Target, a SWIM-type domain-containing protein from Oomycota (the sequence may be one domain of it): MTDALGASVLRHVLQDVKAHGGAFTETHGHLLATLSEADLQLLQSASELVERRTVTKVTAVPSGRVFFRINSLNQFHQHQHSDSFDTSMESSSGPSYYNCFDHYCSCVTFHQTTVMDPSAMCKHMVALLLADASGKCVAMTIQDVDLPKMLGPAAPDQTY
Starting binder, a nanobody: QVQLQESGGGLVQAGGSLRLSCKASGITFRGSIMTWYRQAPGKERELVALILSEGLAFTVDSVKGRFTISRDNVQNTVYLEMNNLKPEDTAVYYCNAFDSSTSRRYWGQGTQVTVSS

This is the structural model for those sequences.
């Protein structure tokens, strides 16, 4: 998670980059170069999510409402399936994706941190800002009637 | 151990071109933010260009339009393409990596670029 200064810097830079057609200015580069090691680590974790094409921009029609869905990079339960790891399966019980907006994420880290710092961002929020600014979102279109189902709790056979 | 090896420097006439390379080993290159710095004689080291692992990049205004940073995540190499070189570009150019897996910065030894008028 970012601290308050780091969150302000990252949000400002990425919103300005989007406004400049996805190009950094010199001021943006100097601001990023001054980030703390923790914030740089967060930015890099977000950059990896973008590079692996995990960030989907979901647009509902005809309303035009948008949210972002970010797939988990490390879904041992489905992708790498390996019994060489701990069979307790607590790591595999986490969600396979997160629903995000520019001020919200469904991840546990966001919910735990924003109680203490409402301006904080998790890596998923930084990733959606970065992907949107750089034009690297995967695009998806849905119907408005399906929006509550996609934003609801993820569970097998759920239609909500 | 971590090694950042710069190459491609040398002597060039004004208006000429050079391509610097920095090959990284011992870091998680795909998980790194790569930066070029330069230091002219008697001056402080200054930022030249930065590139994120996903490819978003910038260059400072003094070299904008002349220098381009790029990276090859398969070859673990970052590049600085330098065109229309000017005498004020004369400096030692340093590669820097921020490796998110260690949360540490690493520096190369530097490569000399000399632009003669």
């Amino acid at each position: 998670m970012t601290d308050a200064l780091g969150a302000s810097v990252l949000r400002h830079v990425l919103q300005d980059v989007k406004a400049h057609g996805g190009a950094f200015t010199e001021t943006h580069g100097h601001l990023l170069a001054t980030l703390s090691e923790a914030d740089l680590q967060l930015l890099q974790s977000a950059s990896e999510l973008v590079e692996r094409r995990t960030v989907t921009k979901v647009t509902a029609v005809p309303s035009g409402r948008v949210f972002f869905r970010i797939n988990s990079l490390n879904q041992f339960h489905q992708h790498q399936h390996s019994d060489s790891f701990d069979t307790s399966m607590e790591s595999s019980s986490g969600p396979s994706y997160y629903n995000c907006f520019d001020h919200y994420c469904s991840c546990v880290t966001f919910h735990q941190t924003t109680v203490m710092d409402p301006s904080a961002m998790c890596k998923h929020m930084v990733a959606l800002l970065l992907a949107d600014a750089s034009g690297k979102c995967v695009a998806m279109t849905i119907q408005d009637v399906d929006l509550p189902k996609m934003l609801g709790p993820a569970a097998p056979d759920q239609t909500y | 151990q971590v090694q950042l090896q710069e190459s491609g420097g040398g002597l060039v006439q004004a208006g000429g071109s050079l391509r610097l390379s920095c090959k990284a080993s011992g870091i998680t290159f795909r998980g790194s933010i790569m930066t070029w710095y330069r230091q002219a004689p008697g001056k402080e080291r200054e930022l030249v260009a930065l590139i994120l692992s996903e490819g978003l990049a910038f260059t400072v205004d003094s070299v904008k339009g002349r220098f381009t940073i790029s990276r090859d995540n398969v070859q673990n190499t970052v590049y600085l393409e330098m065109n229309n070189l000017k005498p004020e570009d004369t400096a030692v150019y340093y590669c820097n990596a921020f490796d998110s897996s260690t949360s540490r910065r690493y520096w190369g030894q530097g490569t000399q670029v000399t632009v003669s008028s």

Residues are numbered sequentially along each chain, so the nanobody numbers do not follow an antibody scheme. Every effect described here comes from an interface score on a predicted structure; structures and outcomes alike are computed, and no experiment has confirmed them.

The site on the target is mostly helical, with a loop running through G21, G22, A23, F24 and T25. It has two characters. One part is greasy: the target's L14, V17, F24, L43 and L130 offer apolar surface. The other is polar and acidic: E37, Q41, Q44, S47, E48 and E51 lie along the helices, with E26 near the loop and a lone positive residue, K136, at the edge.

In the starting model, the binder's CDR2 covers much of the greasy part. L52 lies against L43 and L130, L56 against V17 and F24, and F58 against F24, E26 and G29. Next to them, the binder's E54 forms a salt bridge with K136. In CDR1, R30 pairs with the target's E51. In CDR3, F98 rests on E37, L40 and Q41, while S100 hydrogen-bonds to Q41 through its backbone and S103 also hydrogen-bonds to Q41. The starting binder is the first working design, and each round is judged against the working design of that moment.

The first round makes the substitution G31R, in CDR1. By the score it is level with the working design, which stays unchanged. G31 only grazes the target's Q44, and R31 does little more, lightly touching Q44 and E48. The pose also shifts, and R30 loses its salt bridge with E51. A long, positive side chain ought to suit this acidic stretch, but here it forms no firm partnership, which may be why little is gained.

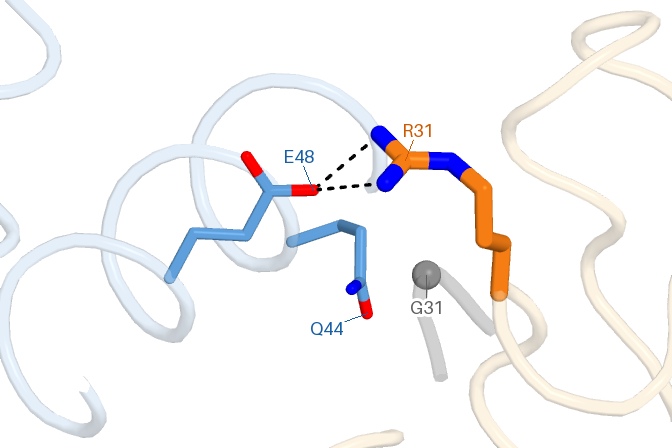
Close-up of G31R, with the old side chain in gray, the new one in orange and the target's Q44 and E48 in blue. Here and below, any dashes link polar atoms that lie close in one sampled model; the discussion ignores those that don't recur across predictions.

The next round tries F98M, in CDR3. It is far inferior by the score and is dropped. F98 lies over the target's E37, L40 and Q41, whereas the model cannot place M98 with confidence, so there are no new contacts to read. Methionine is apolar too but has no aromatic ring, and the loss of that ring is a plausible reason for the fall.

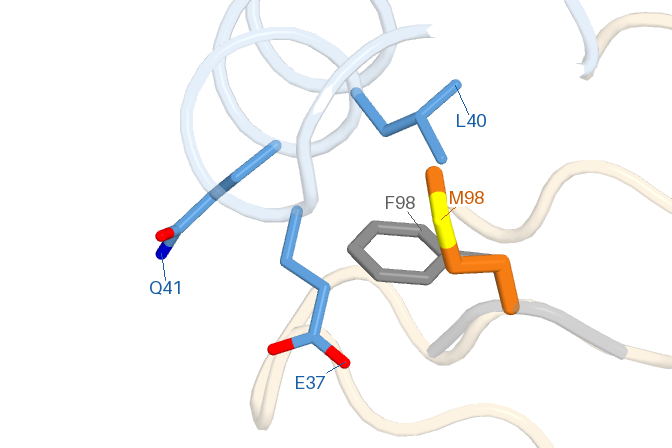
Close-up of F98M, with the variant laid onto the earlier design's pose near the target's E37, L40 and Q41.

Now two aromatic positions change together, F58M/F98Y. The pair scores as inferior, and the working design stands. F58 sits in CDR2 against the target's F24, E26 and G29, and F98 keeps its place on E37, L40 and Q41. Neither replacement is confidently positioned. Methionine removes a ring beside F24, and tyrosine adds a polar hydroxyl at position 98; either could hurt, and the round cannot separate them.

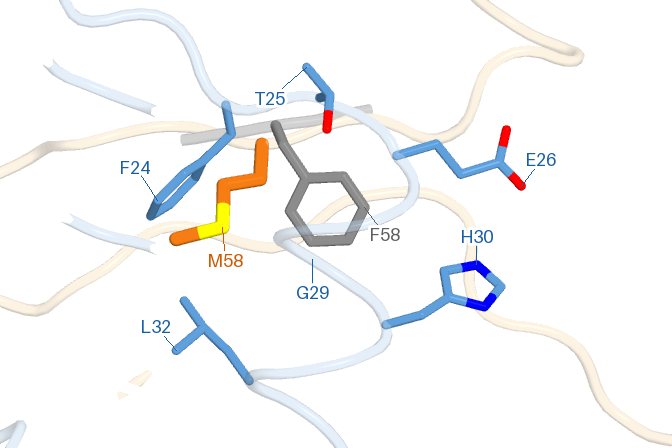
Close-up of F58M from the F58M/F98Y round, laid onto the earlier design's pose, with the target's F24, T25, E26, G29, H30 and L32.

E54L/S103Y follows, joining a CDR2 change to one in CDR3. By the score the result is far inferior, and neither substitution is kept. E54 pairs with K136, bonds through its backbone to S47 and K136, and also rests on V50, E51 and L130. S103 hydrogen-bonds to Q41. No reliable placement exists for L54 or Y103. Leucine cannot form a salt bridge with K136, which may contribute, but the blame cannot be divided between the two.

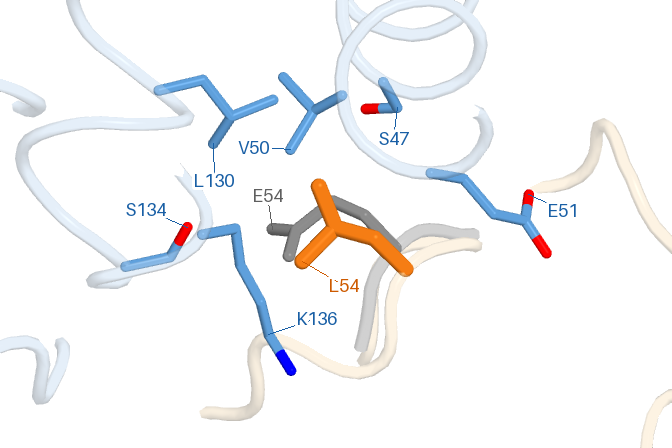
Close-up of E54L from the E54L/S103Y round, with the target's S47, V50, E51, L130, S134 and K136.

S100T is a small change on paper, adding one methyl group in CDR3. The prediction rates it far inferior, and the working design is unchanged. S100 touches the target's Q44, and its backbone bonds to Q41. T100 has no dependable modelled position. Since threonine keeps the hydroxyl, the added bulk is the likelier problem, suggesting little spare room here.

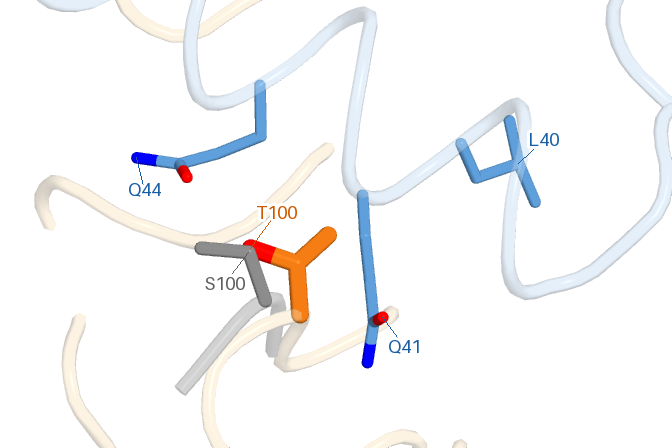
Close-up of S100T, with the target's L40, Q41 and Q44.

Position 98 is tested again, this time with F98L. The score puts it as inferior, though by less than F98M, and phenylalanine stays. The contacts at stake are again those with the target's E37, L40 and Q41, and L98 is not placed with confidence. Leucine is apolar but not aromatic, so this result also fits a preference for a ring.

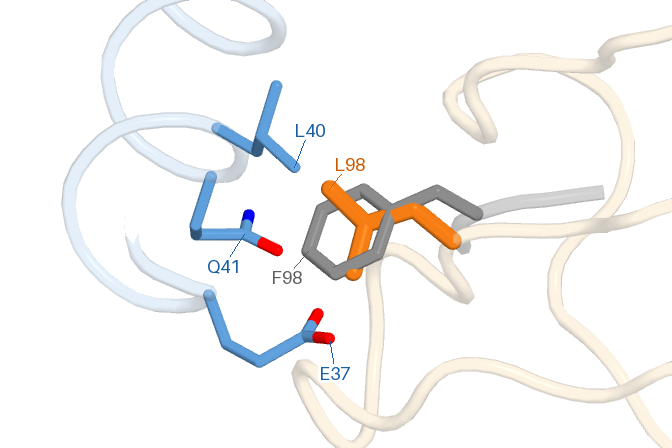
Close-up of F98L, with the target's E37, L40 and Q41.

F58H tests position 58 by itself. It is inferior by the score and goes no further. F58 lies against the target's F24, E26 and G29, and the model gives H58 no trustworthy position. Histidine keeps an aromatic ring but is more polar than phenylalanine, which probably suits the neighborhood of F24 less well.

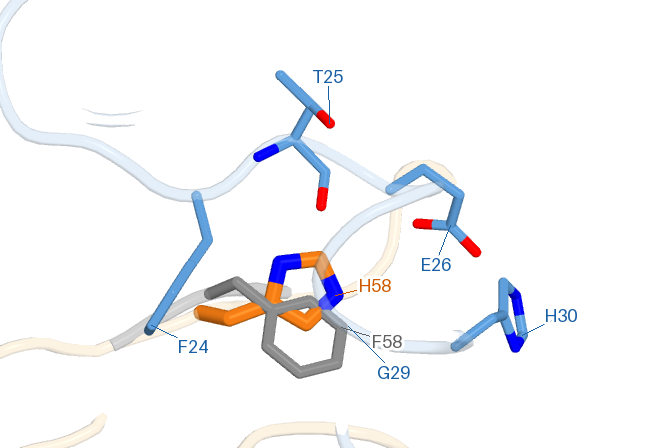
Close-up of F58H, with the target's F24, T25, E26, G29 and H30.

S32M/S100V comes next, one substitution in CDR1 and one in CDR3. Together they are far inferior by the score, so both serines remain. S32 makes only slight contact with the target's Q44, while S100 has its backbone bond to Q41 and its contact with Q44. Neither new side chain is confidently modelled. Valine, like threonine, is bulkier than serine, so crowding at position 100 is a fair suspicion, although M32 may share the responsibility.

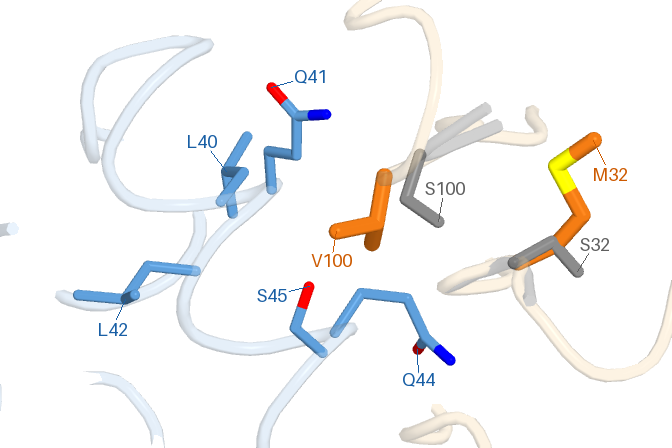
Close-up of S32M/S100V, laid onto the earlier design's pose, with the target's L40, Q41, L42, Q44 and S45.

G31R returns, now paired with a CDR2 change: G31R/E54G. This double substitution is superior by the score and becomes the working design. R31 now forms a salt bridge with the target's E48. G54 gives up the salt bridge with K136 and only brushes E51, and R30 again loses its contact with E51. Nearby, L52 gains contact with S47 and L56 with S134. Removing a negative charge from beside E51 may ease repulsion, but E54G is never tried alone, so the credit belongs to the pair.

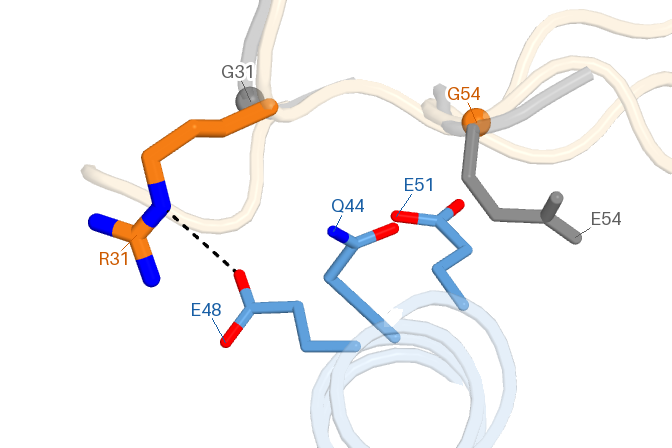
Close-up of G31R/E54G, with the old binder laid onto the new pose and the target's Q44, E48 and E51.

From this new base, L56F enlarges a CDR2 side chain. It is inferior by the score, and leucine is retained. L56 rests on the target's L130 and S134. F56 is clearly modelled and touches more, reaching F24, S47, L130, S134 and K136. Meanwhile I33 loses its contact with L43, and L52 loses L130. The larger ring may win its own contacts at its neighbors' expense.

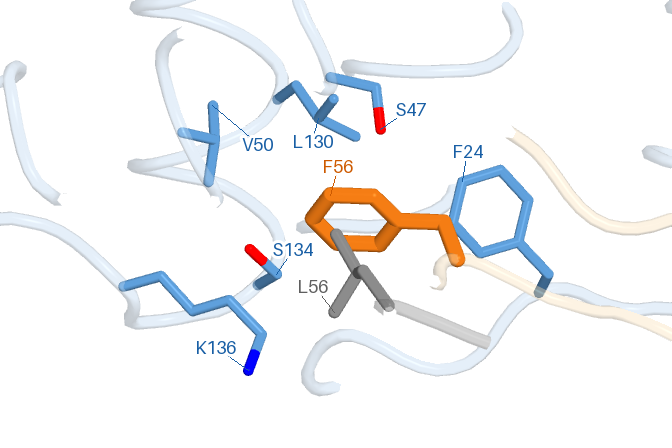
Close-up of L56F, with the target's F24, S47, V50, L130, S134 and K136.

R31Y/S32A alters two adjacent CDR1 positions. By the score it is far inferior, and the working design holds. R31 carries the salt bridge to the target's E48, while S32 merely skims Q44. The model settles on no clear position for Y31 or A32. Tyrosine lacks the positive charge that pairs with E48, a likely factor, though the effect of S32A is not separated out.

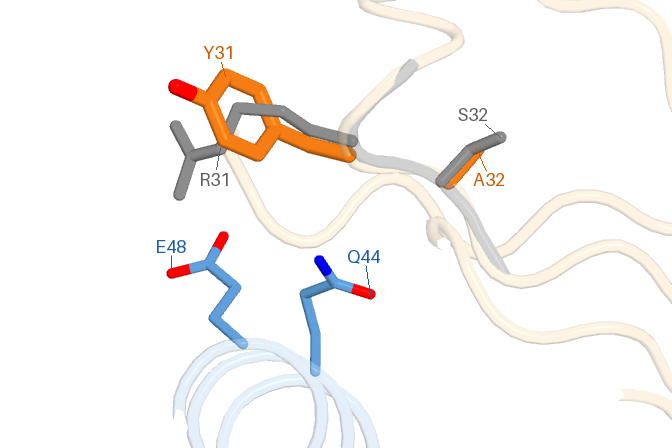
Close-up of R31Y/S32A, laid onto the earlier design's pose, with the target's Q44 and E48.

R104K swaps one positive side chain for another in CDR3. The score barely separates it from the working design, and arginine stays. Neither R104 nor K104 has a steady contact with the target, and the charge is the same, so a neutral result is unsurprising.

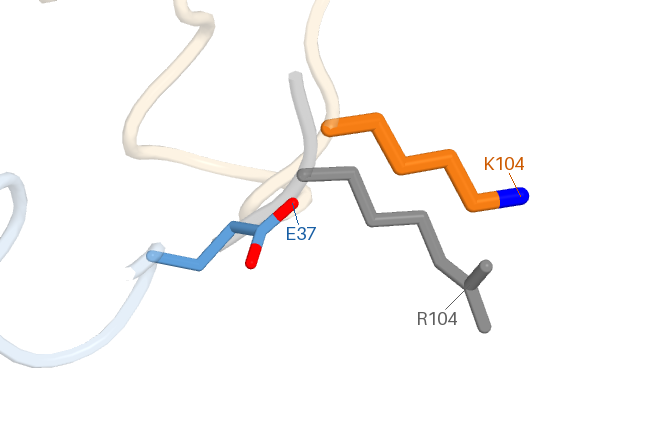
Close-up of R104K, with the target's E37.

R31Y appears again in R31Y/L52Y, this time with a CDR2 partner. The pair is far inferior by the score and is discarded. It puts at risk both the salt bridge from R31 to E48 and the contacts of L52 with the target's L43, S47 and L130. Neither tyrosine is placed reliably. Losing the charge opposite E48 remains a reasonable explanation, but a bulkier, more polar side chain at 52 could matter as much.

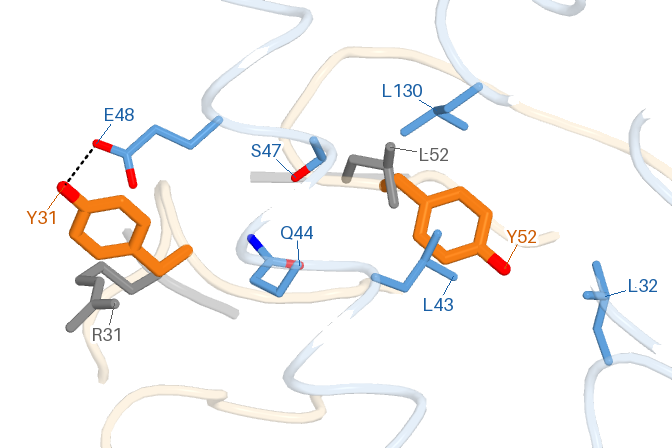
Close-up of R31Y/L52Y, with the target's L32, L43, Q44, S47, E48 and L130.

S100A/S103N changes two CDR3 serines at once. The pair is superior by the score and is carried forward. In the current design S100 touches the target's Q44; A100 does so too, and its backbone also bonds to Q41. S103 gives up its hydrogen bond to Q41, and N103 makes only light contact with E37, A38 and Q41. Alanine is no bulkier than serine, which fits the tight space suspected at position 100, but the round does not show which substitution helps.

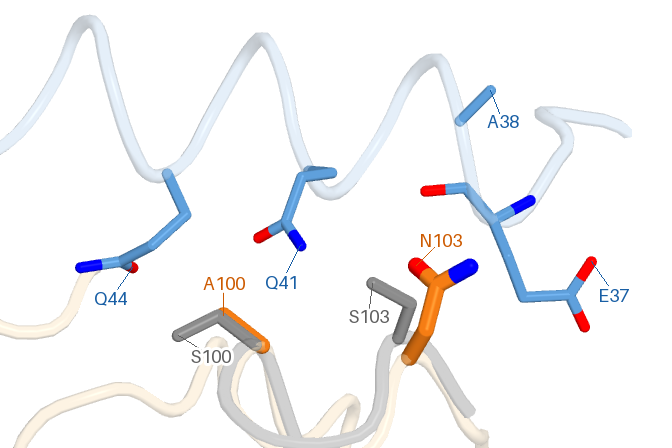
Close-up of S100A/S103N, with the target's E37, A38, Q41 and Q44.

G55D places a negative charge in CDR2. It is superior by the score, and D55 joins the working design. Neither G55 nor D55 has a steady contact with the target, so the direct contacts do not explain the gain. The changes are in its neighbors: L50 now meets F24, S53 hydrogen-bonds to S47, and L56 touches S47. Whether these cause the improvement is uncertain.

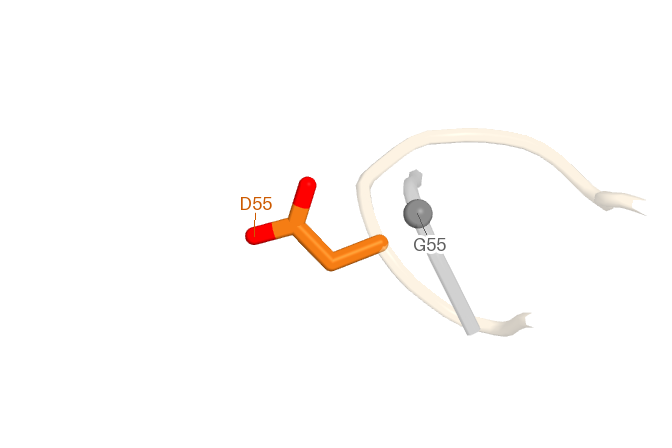
Close-up of G55D, where no target residue lies close enough to be drawn.

L56I exchanges leucine for its isomer. The score rates it superior, and I56 is kept. The old and new side chains rest on the same target residues, S47, V50, L130 and K136, so position 56 itself offers no explanation. Around it, S53 gains contact with S47, and F58 with L14 and G22, while L50 loses F24. A slightly different shape may let the neighbors settle better, but that is only a guess.

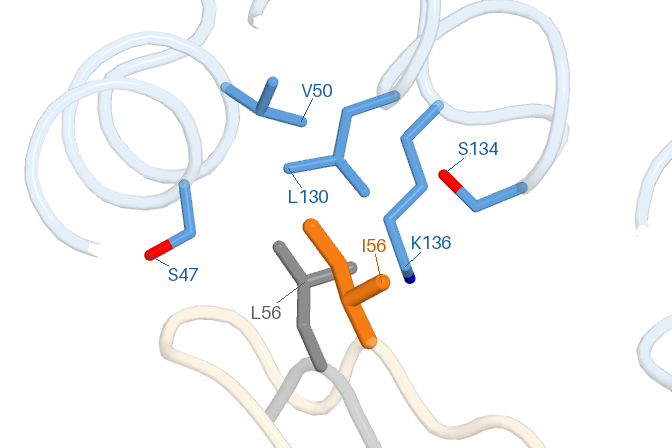
Close-up of L56I, with the target's S47, V50, L130, S134 and K136.

A100F/N103L brings two larger apolar side chains into CDR3. Together they are far inferior by the score, and A100 and N103 stay. A100 has its backbone bond to Q41 and its contact with Q44; N103 only lightly touches E37 and Q41. Neither replacement is modelled with confidence. Phenylalanine is much larger than alanine, again consistent with limited room at position 100, though N103L is not tested separately.

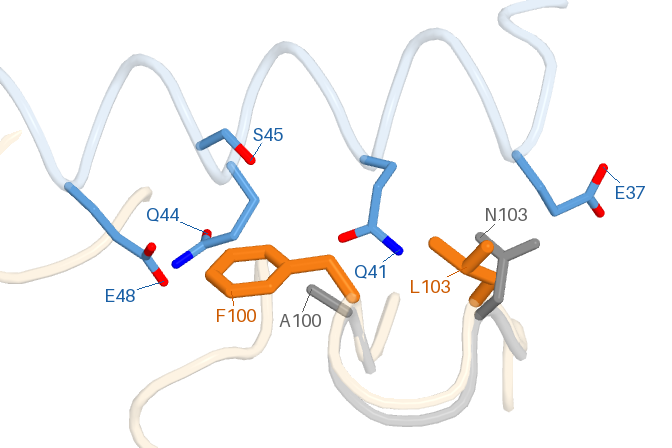
Close-up of A100F/N103L, laid onto the earlier design's pose, with the target's E37, Q41, Q44, S45 and E48.

The best design is therefore the working design after L56I, carrying G31R, E54G, G55D, L56I, S100A and S103N. It is predicted to be far superior to the starting binder, and its modelled interface is confident.

Final binder: QVQLQESGGGLVQAGGSLRLSCKASGITFRRSIMTWYRQAPGKERELVALILSGDIAFTVDSVKGRFTISRDNVQNTVYLEMNNLKPEDTAVYYCNAFDASTNRRYWGQGTQVTVSS

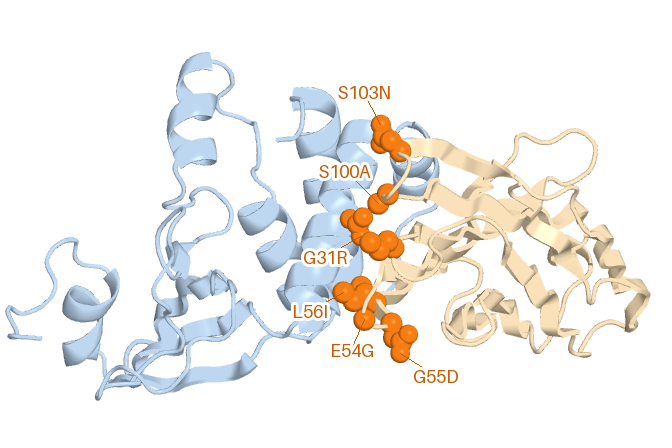
The whole final complex, with the target in pale blue, the binder in pale orange and the side chains that differ from the start as orange spheres.

What does this target want from a binder? The predictions favor apolar side chains over its greasy patch. At 58, phenylalanine lies among L14, V17, G22, F24 and L130; histidine alone is worse, and methionine fails in a pair. At 56, a compact aliphatic side chain does best, with isoleucine ahead of leucine and phenylalanine behind both. L52 covers L43, S47 and L130, and its only replacement, tyrosine, fails alongside R31Y.

In CDR3, F98 serves E37, L40 and Q41. Methionine and leucine each lose ground there, while tyrosine remains unresolved because it is tried only with F58M. Position 100 favors a small residue: threonine alone is far worse, and valine and phenylalanine fail in pairs. Nearby, R105 forms a salt bridge with E37.

The acidic stretch appears to reward a positive charge at 31, where arginine pairs with E48. That benefit emerges only together with E54G, since G31R alone changes little. Asparagine at 103 is likewise supported only alongside S100A, and aspartate at 55 helps for reasons the contacts do not show.

The predictions therefore advise against trading away the rings at 58 and 98, adding bulk at 100, or enlarging 56 to an aromatic. They also urge caution about removing the charge at 31, and about judging a substitution by its own contacts alone: F56 touches more of the target than L56, yet scores worse.